Interviewer: The target is a family 2 glycosyl transferase from Chloroflexota, possibly just one domain of it.

Its sequence is: MTRIVRNDNPRVSIGLPVYNGQHYLRQALDSLLSQTFHDFEVIISDNASDDATPEICRKYAAHDARIRYVRHDVNRGASWNFNYVFGLARGVYFKWHAHDDMLEPTFLERCVAALDHSPRVVLAFSRTRVVDPDGNTLYTYDERLRTDSPRASIRFHDLICVGHPCFQVFGVIRADVLRRTPLIGAYVPSDRILLARLGLLGAFYEAPEHLFISRRHPTQSVRAAKLRARAAWFDPANEGKIVMPHFRTLYEYIKAIRETPLPPDEARRCYGALLHWIAADLNWARLGNDVVHAARQLSRRALRRIRALNSTTIARRNSL

The starting minibinder is: GLELFRLGDKRYLLYSSELDVFFTIKYNEKTRDYRLTLVDDPSLMWPQDTFDDLMRFAEKYFG

The two are predicted to dock like this:
């Protein structure tokens, strides 16, 4: 029995931001199309790919009416593309899907069932199997955060203080809850900050099966993270600004607590979790490094001003 | 190459000269495993059952 879903109000919108995804995109799309839950749309947002990505997307869209393909004239960056594709979503539930990830057949069915069952659940996800580029298992990720707790402060604490790879950002999320967040910002680590906000807004459900398949190359992932971190310090858009990315994170966590209606007791516990965050896993050292970088930027500005003053003084004396 | 610095009981800092990055290594009592975490991006983490497994993994990919 084949279920055909061609309506204006799908239950789930899957947003697939992509840039040069030709190597893995077919596998990602096939895993979505083979889901046991059928009432969804896929919105592919192509950030001006210059490989075979447009040809692949057009072929899939021609063969399945649930797939919408949008191609942009210029690459506007990943965070923009993530937020843009969410802006097109029509579903009551939303899922970001990376072009190189895959789902086991029951992922959507399990997540939608959990969201339908419990209004307090805002995000549904599963355990993760991490694979290399060839699809061989590197490891499974089995740590469970207390994101199912009835207490917002416990969910927030674990999301900020316990090390985790942020796989939950690719979960199935209530679209109206996600709209109440700033989404994905153009700063690192905006995905972790978003998860912390979602944890304040409601509980997460995690299916015990490994239904999410994350594709990773450990060396390349580190190289990409290094390039992003370097770009944050040396990005021309940040010219003339003091760049303090870890203080930005602290600020965003404070803002999340202040902007979420919480009982005063829970708000106090969230600030306690934030103090724990400062002490945990060298975060105090990262904050200190921000200060060192800010001091270097101020010293460079002072030297430029001194050079400019000396040039002006020399020119004035020469004209006399 | 890899340089290991002890920070405390079952807590270390690992430097990769090949990639010019730092990792933290911490034992997780709940999962009874070691976690290798990139300092600059804590979402990049690799759980390994033993310290020896972790060091072999780090040598293979970051050494």
């Amino acid at each position: 029995m084949t279920r055909i879903v061609r309506n204006d109000n799908p239950r789930v919108s899957i947003g697939l931001p992509v840039y040069n995804g030709q190597h893995y995109l077919r596998q990602a799309l096939d895993s979505l199309l083979s889901q046991t839950f059928h009432d969804f749309e896929v919105i592919i947002s192509d950030n001006a790919s210059d490989d075979a990505t447009p040809e692949i997307c057009r072929k899939y869209a021609a063969h399945d009416a649930r797939i919408r393909y949008v191609r942009h004239d210029v690459n506007r960056g990943a965070s923009w593309n993530f937020n843009y594709v969410f802006g097109l979503a029509r579903g009551v539930y939303f899922k970001w899907h990376a072009h190189d990830d895959m789902l086991e057949p029951t992922f959507l069915e399990r997540c939608v069932a959990a969201l339908d069952h419990s209004p307090r659940v805002v995000l549904a996800f599963s355990r993760t199997r991490v694979v290399d580029p060839d699809g061989n298992t590197l490891y499974t990720y089995d740590e469970r955060l207390r994101t199912d707790s009835p207490r917002a402060s416990i969910r927030f604490h674990d999301l900020i203080c316990v090390g985790h790879p942020c796989f939950q950002v690719f979960g199935v999320i209530r679209a109206d809850v996600l709209r109440r967040t700033p989404l994905i910002g153009a700063y690192v680590p905006s995905d972790r900050i978003l998860l912390a906000r979602l944890g304040l807004l409601g509980a997460f459900y995690e299916a015990p099966e490994h239904l999410f398949i994350s594709r990773r190359h450990p060396t390349q992932s580190v190289r990409a993270a290094k390039l992003r971190a370097r770009a944050a310090w040396f990005d021309p858009a940040n010219e003339g600004k003091i760049v303090m990315p870890h203080f930005r994170t602290l600020y965003e966590y404070i803002k999340a607590i202040r902007e979420t209606p919480l009982p005063p007791d829970e708000a106090r516990r969230c600030y306690g979790a934030l103090l724990h965050w400062i002490a945990a896993d060298l975060n105090w050292a990262r904050l200190g490094n921000d200060v060192v970088h800010a001091a270097r930027q101020l010293s460079r500005r002072a030297l430029r001003r001194i050079r400019a003053l000396n040039s002006t003084t020399i020119a004035r004396r020469n004209s006399l | 190459g890899l340089e290991l610095f002890r920070l405390g009981d079952k807590r270390y800092l690992l430097y990769s000269s090949e990639l010019d990055v730092f990792f933290t290594i911490k034992y997780n009592e709940k999962t009874r495993d070691y976690r290798l975490t990139l300092v600059d991006d804590p979402s990049l983490m690799w759980p390994q059952d033993t310290f020896d497994d972790l060091m072999r993994f780090a040598e293979k990919y970051f050494g």

Designer: All structures and binding outcomes here are predictions, with no measured affinities behind them.

Interviewer: The first step mutates the binder with E3→Y and L44→N. E3 has no lasting target contact, while L44, in strand 5, rests against the target's S221. Does this pair do anything to binding?

Designer: Yes, it sharply weakens predicted binding. No reliable bound arrangement emerges, and this step alone cannot tell us which mutation is responsible.

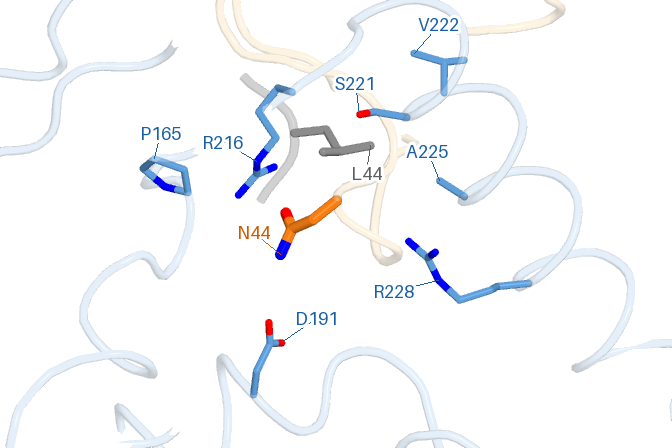
L44→N laid onto the parent's pose near target R216, S221 and V222, with the old side chain gray, the new one orange and target residues blue. The close-ups each come from a single predicted structure, whose polar contacts are dashed; some don't hold up in repeat predictions, and the text doesn't count them.

Interviewer: How would you describe the impact of L44→N alone, replacing that same leucine against target S221?

Designer: Strongly negative, most likely. The model again cannot place the binder with confidence, so this mutation suffices. Asparagine is similar in size but polar, and probably suits poorly a spot that leucine shields from water.

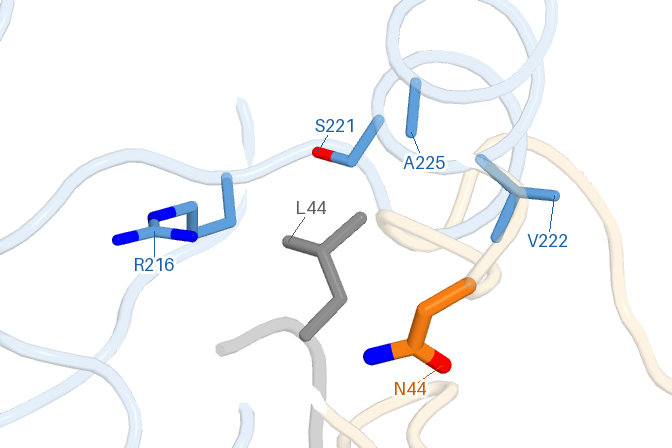
L44→N laid onto the parent's pose, beside target R216, S221, V222 and A225.

Interviewer: Next come E3→Y, P47→I and L54→I. Only P47, in strand 5, touches the target, at Y139. Should this variant keep, gain or lose binding?

Designer: It is likely to gain, and becomes the parent. I47 reaches both Y139 and Y141 on the target, although binder M45 loses contact with target G163. Isoleucine favors strands and can cover aromatic rings, which may explain the gain. Y3 and I54 make no stable contacts, but could still contribute.

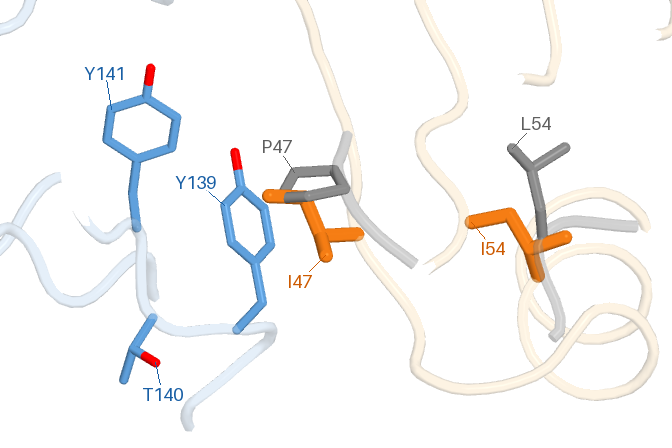
P47→I and L54→I, with target Y139, T140 and Y141.

Interviewer: Binder D20, in strand 3, forms a salt bridge with target K226. Does D20→E change anything?

Designer: Not really, it's predicted to be neutral. Glutamate makes the same bridge, so the flexible lysine apparently accommodates either length. The parent keeps D20.

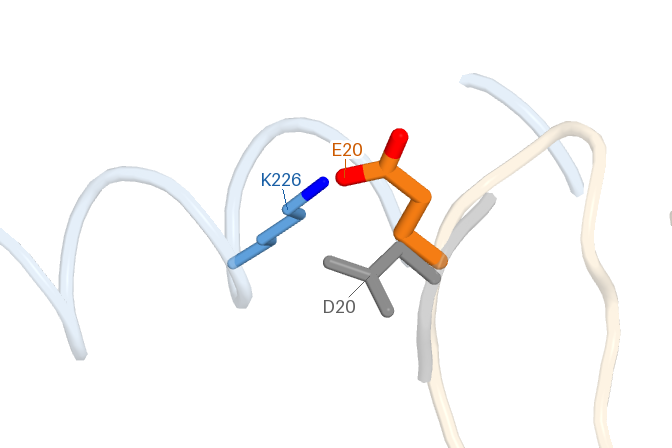
D20→E beside target K226.

Interviewer: What is the impact of F23→V with I47→L? F23, in strand 3, lies against target V222, and I47 against the two target tyrosines.

Designer: Very negative, most likely, with no dependable pose. Trading a large ring for valine could leave a gap over V222, though this step doesn't separate the two mutations.

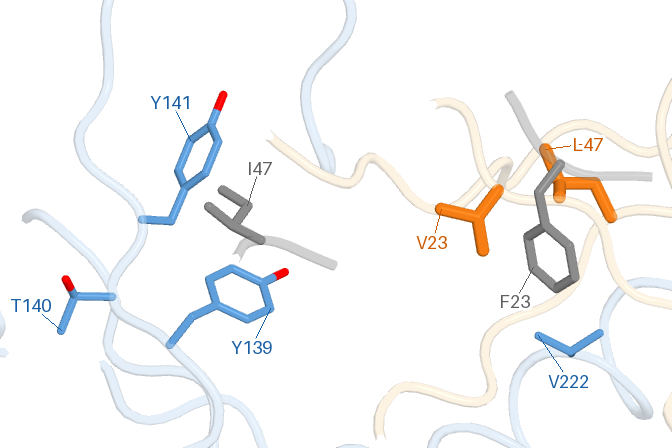
I47→L and F23→V laid onto the parent's pose, with target Y139, Y141 and V222.

Interviewer: Neither D33, in strand 4, nor D40, in a loop, holds on to the target. Is binding kept, gained or lost with D33→Q and D40→E?

Designer: A gain is predicted, and both carry forward. E40 just grazes target K226, while Q33 makes no regular contact. Binder R35 adds a hydrogen bond to the backbone of target G163, and binder L44 now meets target V222. The benefit may come from this small resettling, but neither mutation can be singled out.

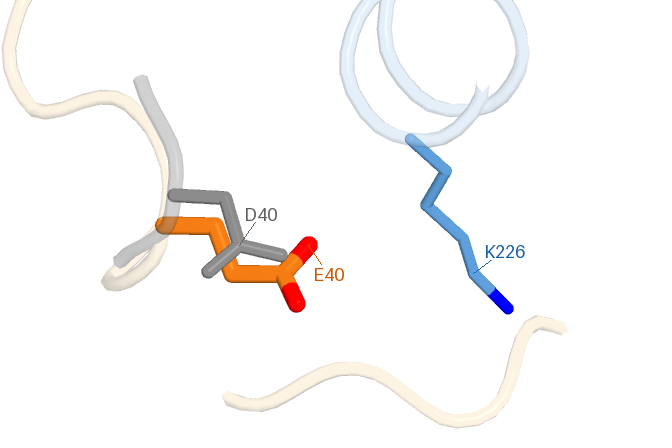
D40→E near target K226.

Interviewer: Binder Y61, in the helix, leans on target L138 and P218, with a backbone hydrogen bond to T219. Does Y61→D affect binding?

Designer: Yes, it weakens it in the prediction. D61 retains P218 and the hydrogen bond but loses L138. Binder L19 also loses target T219, although M45 gains a backbone bond to target R216. A short, charged side chain probably covers this nonpolar patch less well than a ring.

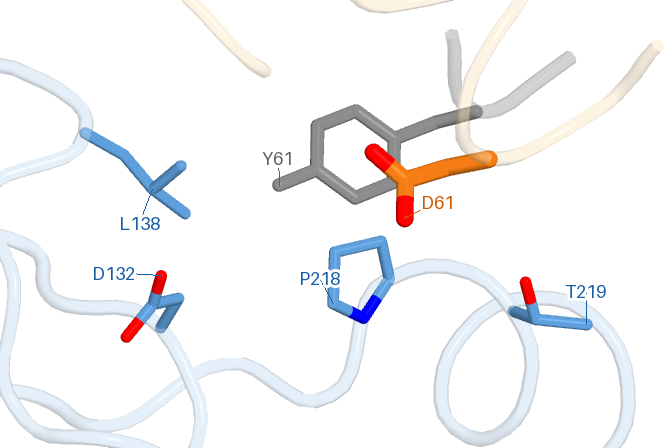
Y61→D, with target L138, P218 and T219.

Interviewer: Now L19→N, S43→M and F62→I. The loop residue L19 contacts target T219, V222 and R223, and its backbone bonds to K226. S43 touches target P165, and F62 covers target P218, T219 and V222. How would you describe the effect?

Designer: Heavily negative, most likely. M43 extends to target C166 and D191, and binder V39 picks up target L282. But N19 retains only V222 and the backbone bond, I62 scarcely reaches V222, and binder V21 and L38 both lose it. I suspect that thinner packing around V222 outweighs the additions.

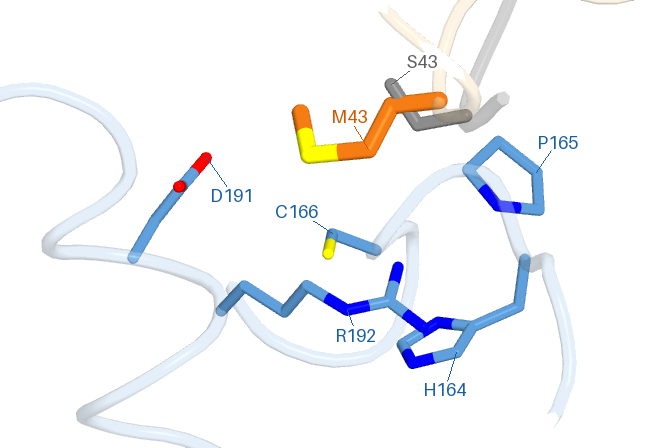
S43→M, with target P165, C166 and D191.

Interviewer: What should I expect from L19→W with W46→M? L19 has those same contacts, and W46, in strand 5, spans target Y139, P218 and V222.

Designer: A large predicted loss. W19 preserves leucine's contacts, but M46 touches only target L138 and Y139. Binder F23 and L44 lose V222, and Y61 trades its hydrogen bond to target T219 for packing. Methionine may be too narrow to bridge the target's strand and helix, though the bulk of W19 could also displace its neighbors.

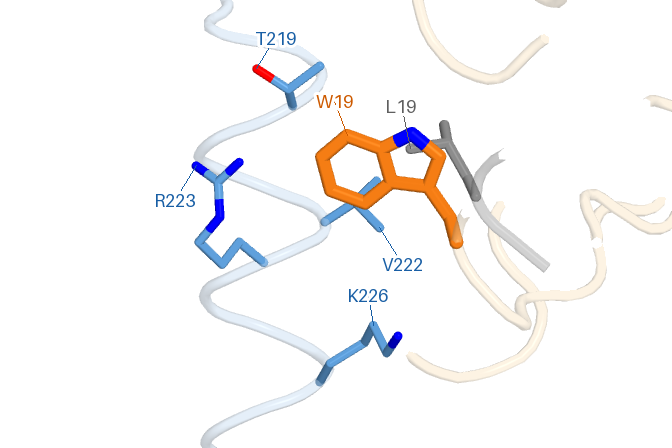
L19→W, with target T219, V222, R223 and K226.

Interviewer: Take V39→L, I47→L and F57→L. V39's backbone bonds to target R286, I47 sits on target Y139 and Y141, and F57, in the helix, meets target L138 and P218. Do they alter binding?

Designer: Yes, modelled binding weakens. L39 and L47 keep the old contacts, whereas L57 no longer holds either partner. Binder L19, V21 and L44 each lose a contact too. The missing ring at 57 is a plausible cause. Since a pose survives with L47 here, F23→V also becomes the likelier culprit in the earlier pair.

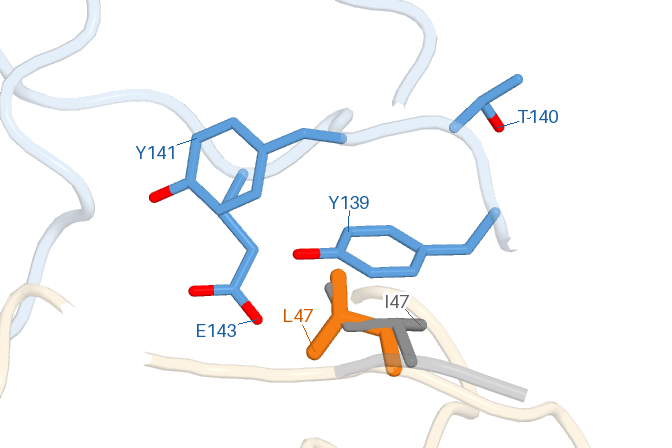
I47→L, with target Y139, Y141 and E143.

Interviewer: And the impact of Q33→L, E40→H and Q48→I? Q33 has no stable partner, E40 brushes target K226, and Q48, in strand 5, hydrogen bonds to the backbone of target L138.

Designer: Negative, most likely. H40 settles against K226, but neither L33 nor I48 engages the target. Isoleucine's side chain cannot make glutamine's hydrogen bond, and histidine gives up a negative charge beside a lysine. Either could matter.

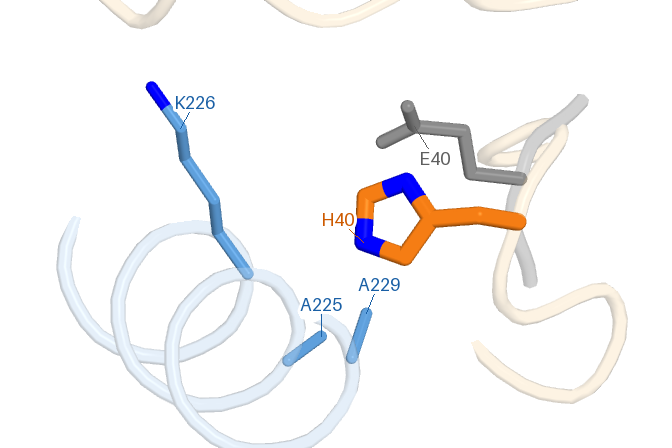
E40→H, with target A225, K226 and A229.

Interviewer: The binder's loop residue K30 has no persistent target contact. Would K30→R keep, gain or lose binding?

Designer: It's expected to gain, giving a new parent. R30 has no such contact either, yet binder D20 acquires a salt bridge and a backbone hydrogen bond with target R230. The contacts don't explain how one change leads to the other.

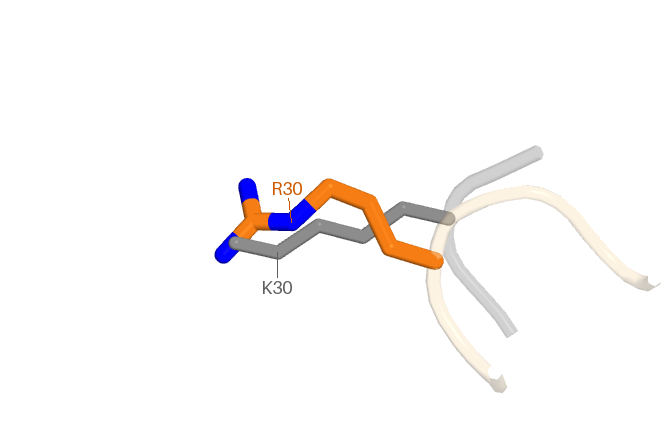
K30→R, with no target residue close enough to draw.

Interviewer: Next door, T31 only skims target E143. Does T31→S do anything?

Designer: Not really, the prediction is about level. Serine lets that faint contact go, which suggests it contributes little. T31 stays.

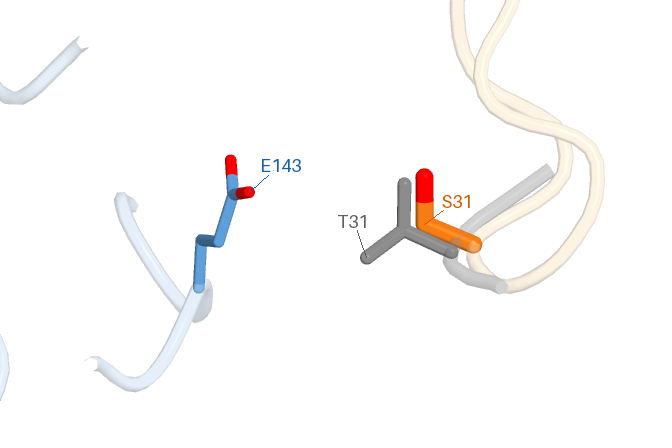
T31→S near target E143.

Interviewer: How about L19→Y, Q48→E and F62→L? L19 and F62 both lie on the target helix bearing T219 and V222, and Q48 bonds to target L138.

Designer: Strongly negative, most likely. Y19 loses V222, L62 hardly reaches it, and binder V21 and L38 lose it as well. E48 drops its hydrogen bond, as expected of a carboxylate with no hydrogen to donate, and binder Y61 loses its bond to T219. Packing around V222 again seems to loosen, though the blame can't be divided.

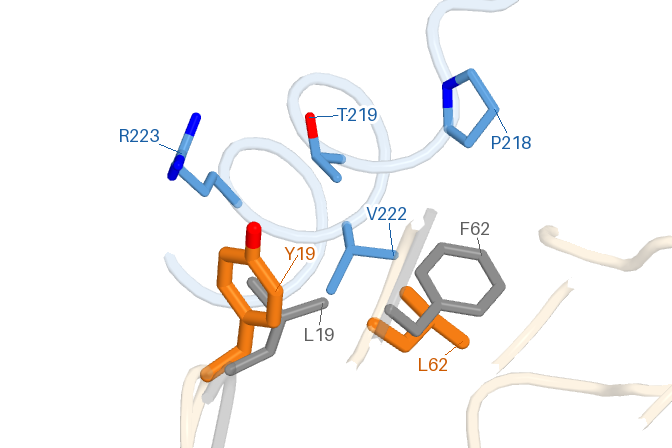
L19→Y and F62→L, with target P218, T219, V222 and R223.

Interviewer: Consider Y3→E, L36→I and I47→P. Of these, only I47 contacts the target, at Y139 and Y141. Is binding kept, gained or lost?

Designer: A large loss is predicted, with no trustworthy pose. The starting design has a pose with both E3 and P47, so those reversals alone are an incomplete explanation. L36→I might disturb strand 4 in this background, but it isn't tested separately.

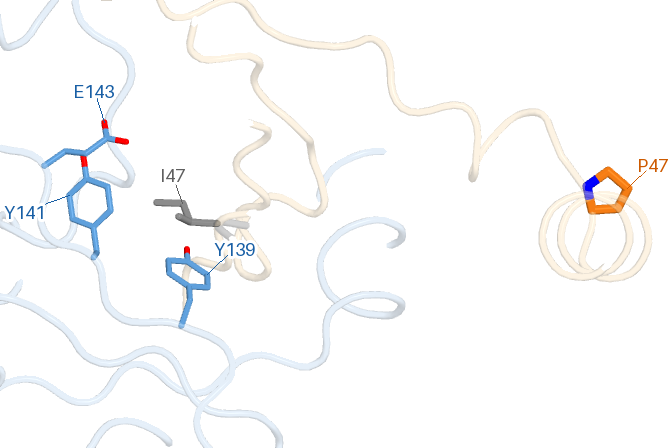
I47→P laid onto the parent's pose, with target Y139, Y141 and E143.

Interviewer: Which design comes out best overall?

Designer: The one carrying E3→Y, K30→R, D33→Q, D40→E, P47→I and L54→I. It is predicted to bind far better than the start, with a confidently modelled interface.

Its sequence is: GLYLFRLGDKRYLLYSSELDVFFTIKYNERTRQYRLTLVEDPSLMWIQDTFDDIMRFAEKYFG

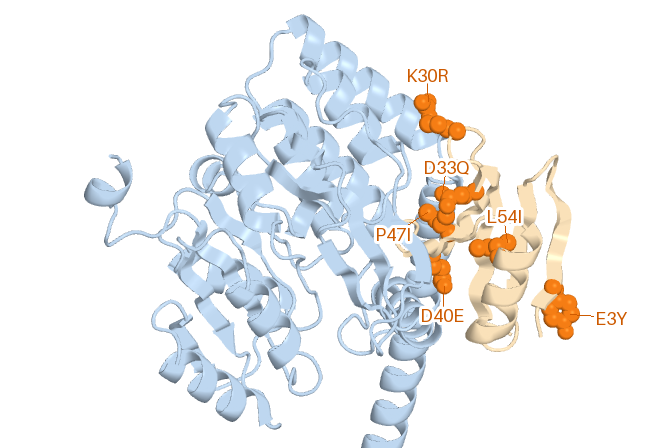
The final complex, with the target pale blue, the binder pale orange and side chains that differ from the start as orange spheres.

Interviewer: What does this target want from a binder?

Designer: The predictions favor close hydrophobic packing on the target helix around P218 and V222. The binder supplies leucines at 19, 38 and 44, valine at 21, and aromatic rings at 23, 46, 57, 61 and 62. Alongside, M45 and I47 cover target Y139 and Y141, while M45's backbone and Q48's amide hydrogen bond to that target strand.

Around the edges, they favor complementary charges: binder D20 and E40 pair with target R230, and binder R35 with target E143.

They argue against asparagine at 44 and aspartate at 61, the clearest lessons because each mutation is tested alone. Shrinking the other interface rings, replacing L19 or removing Q48's amide also looks unfavorable, though that evidence comes from combined mutations.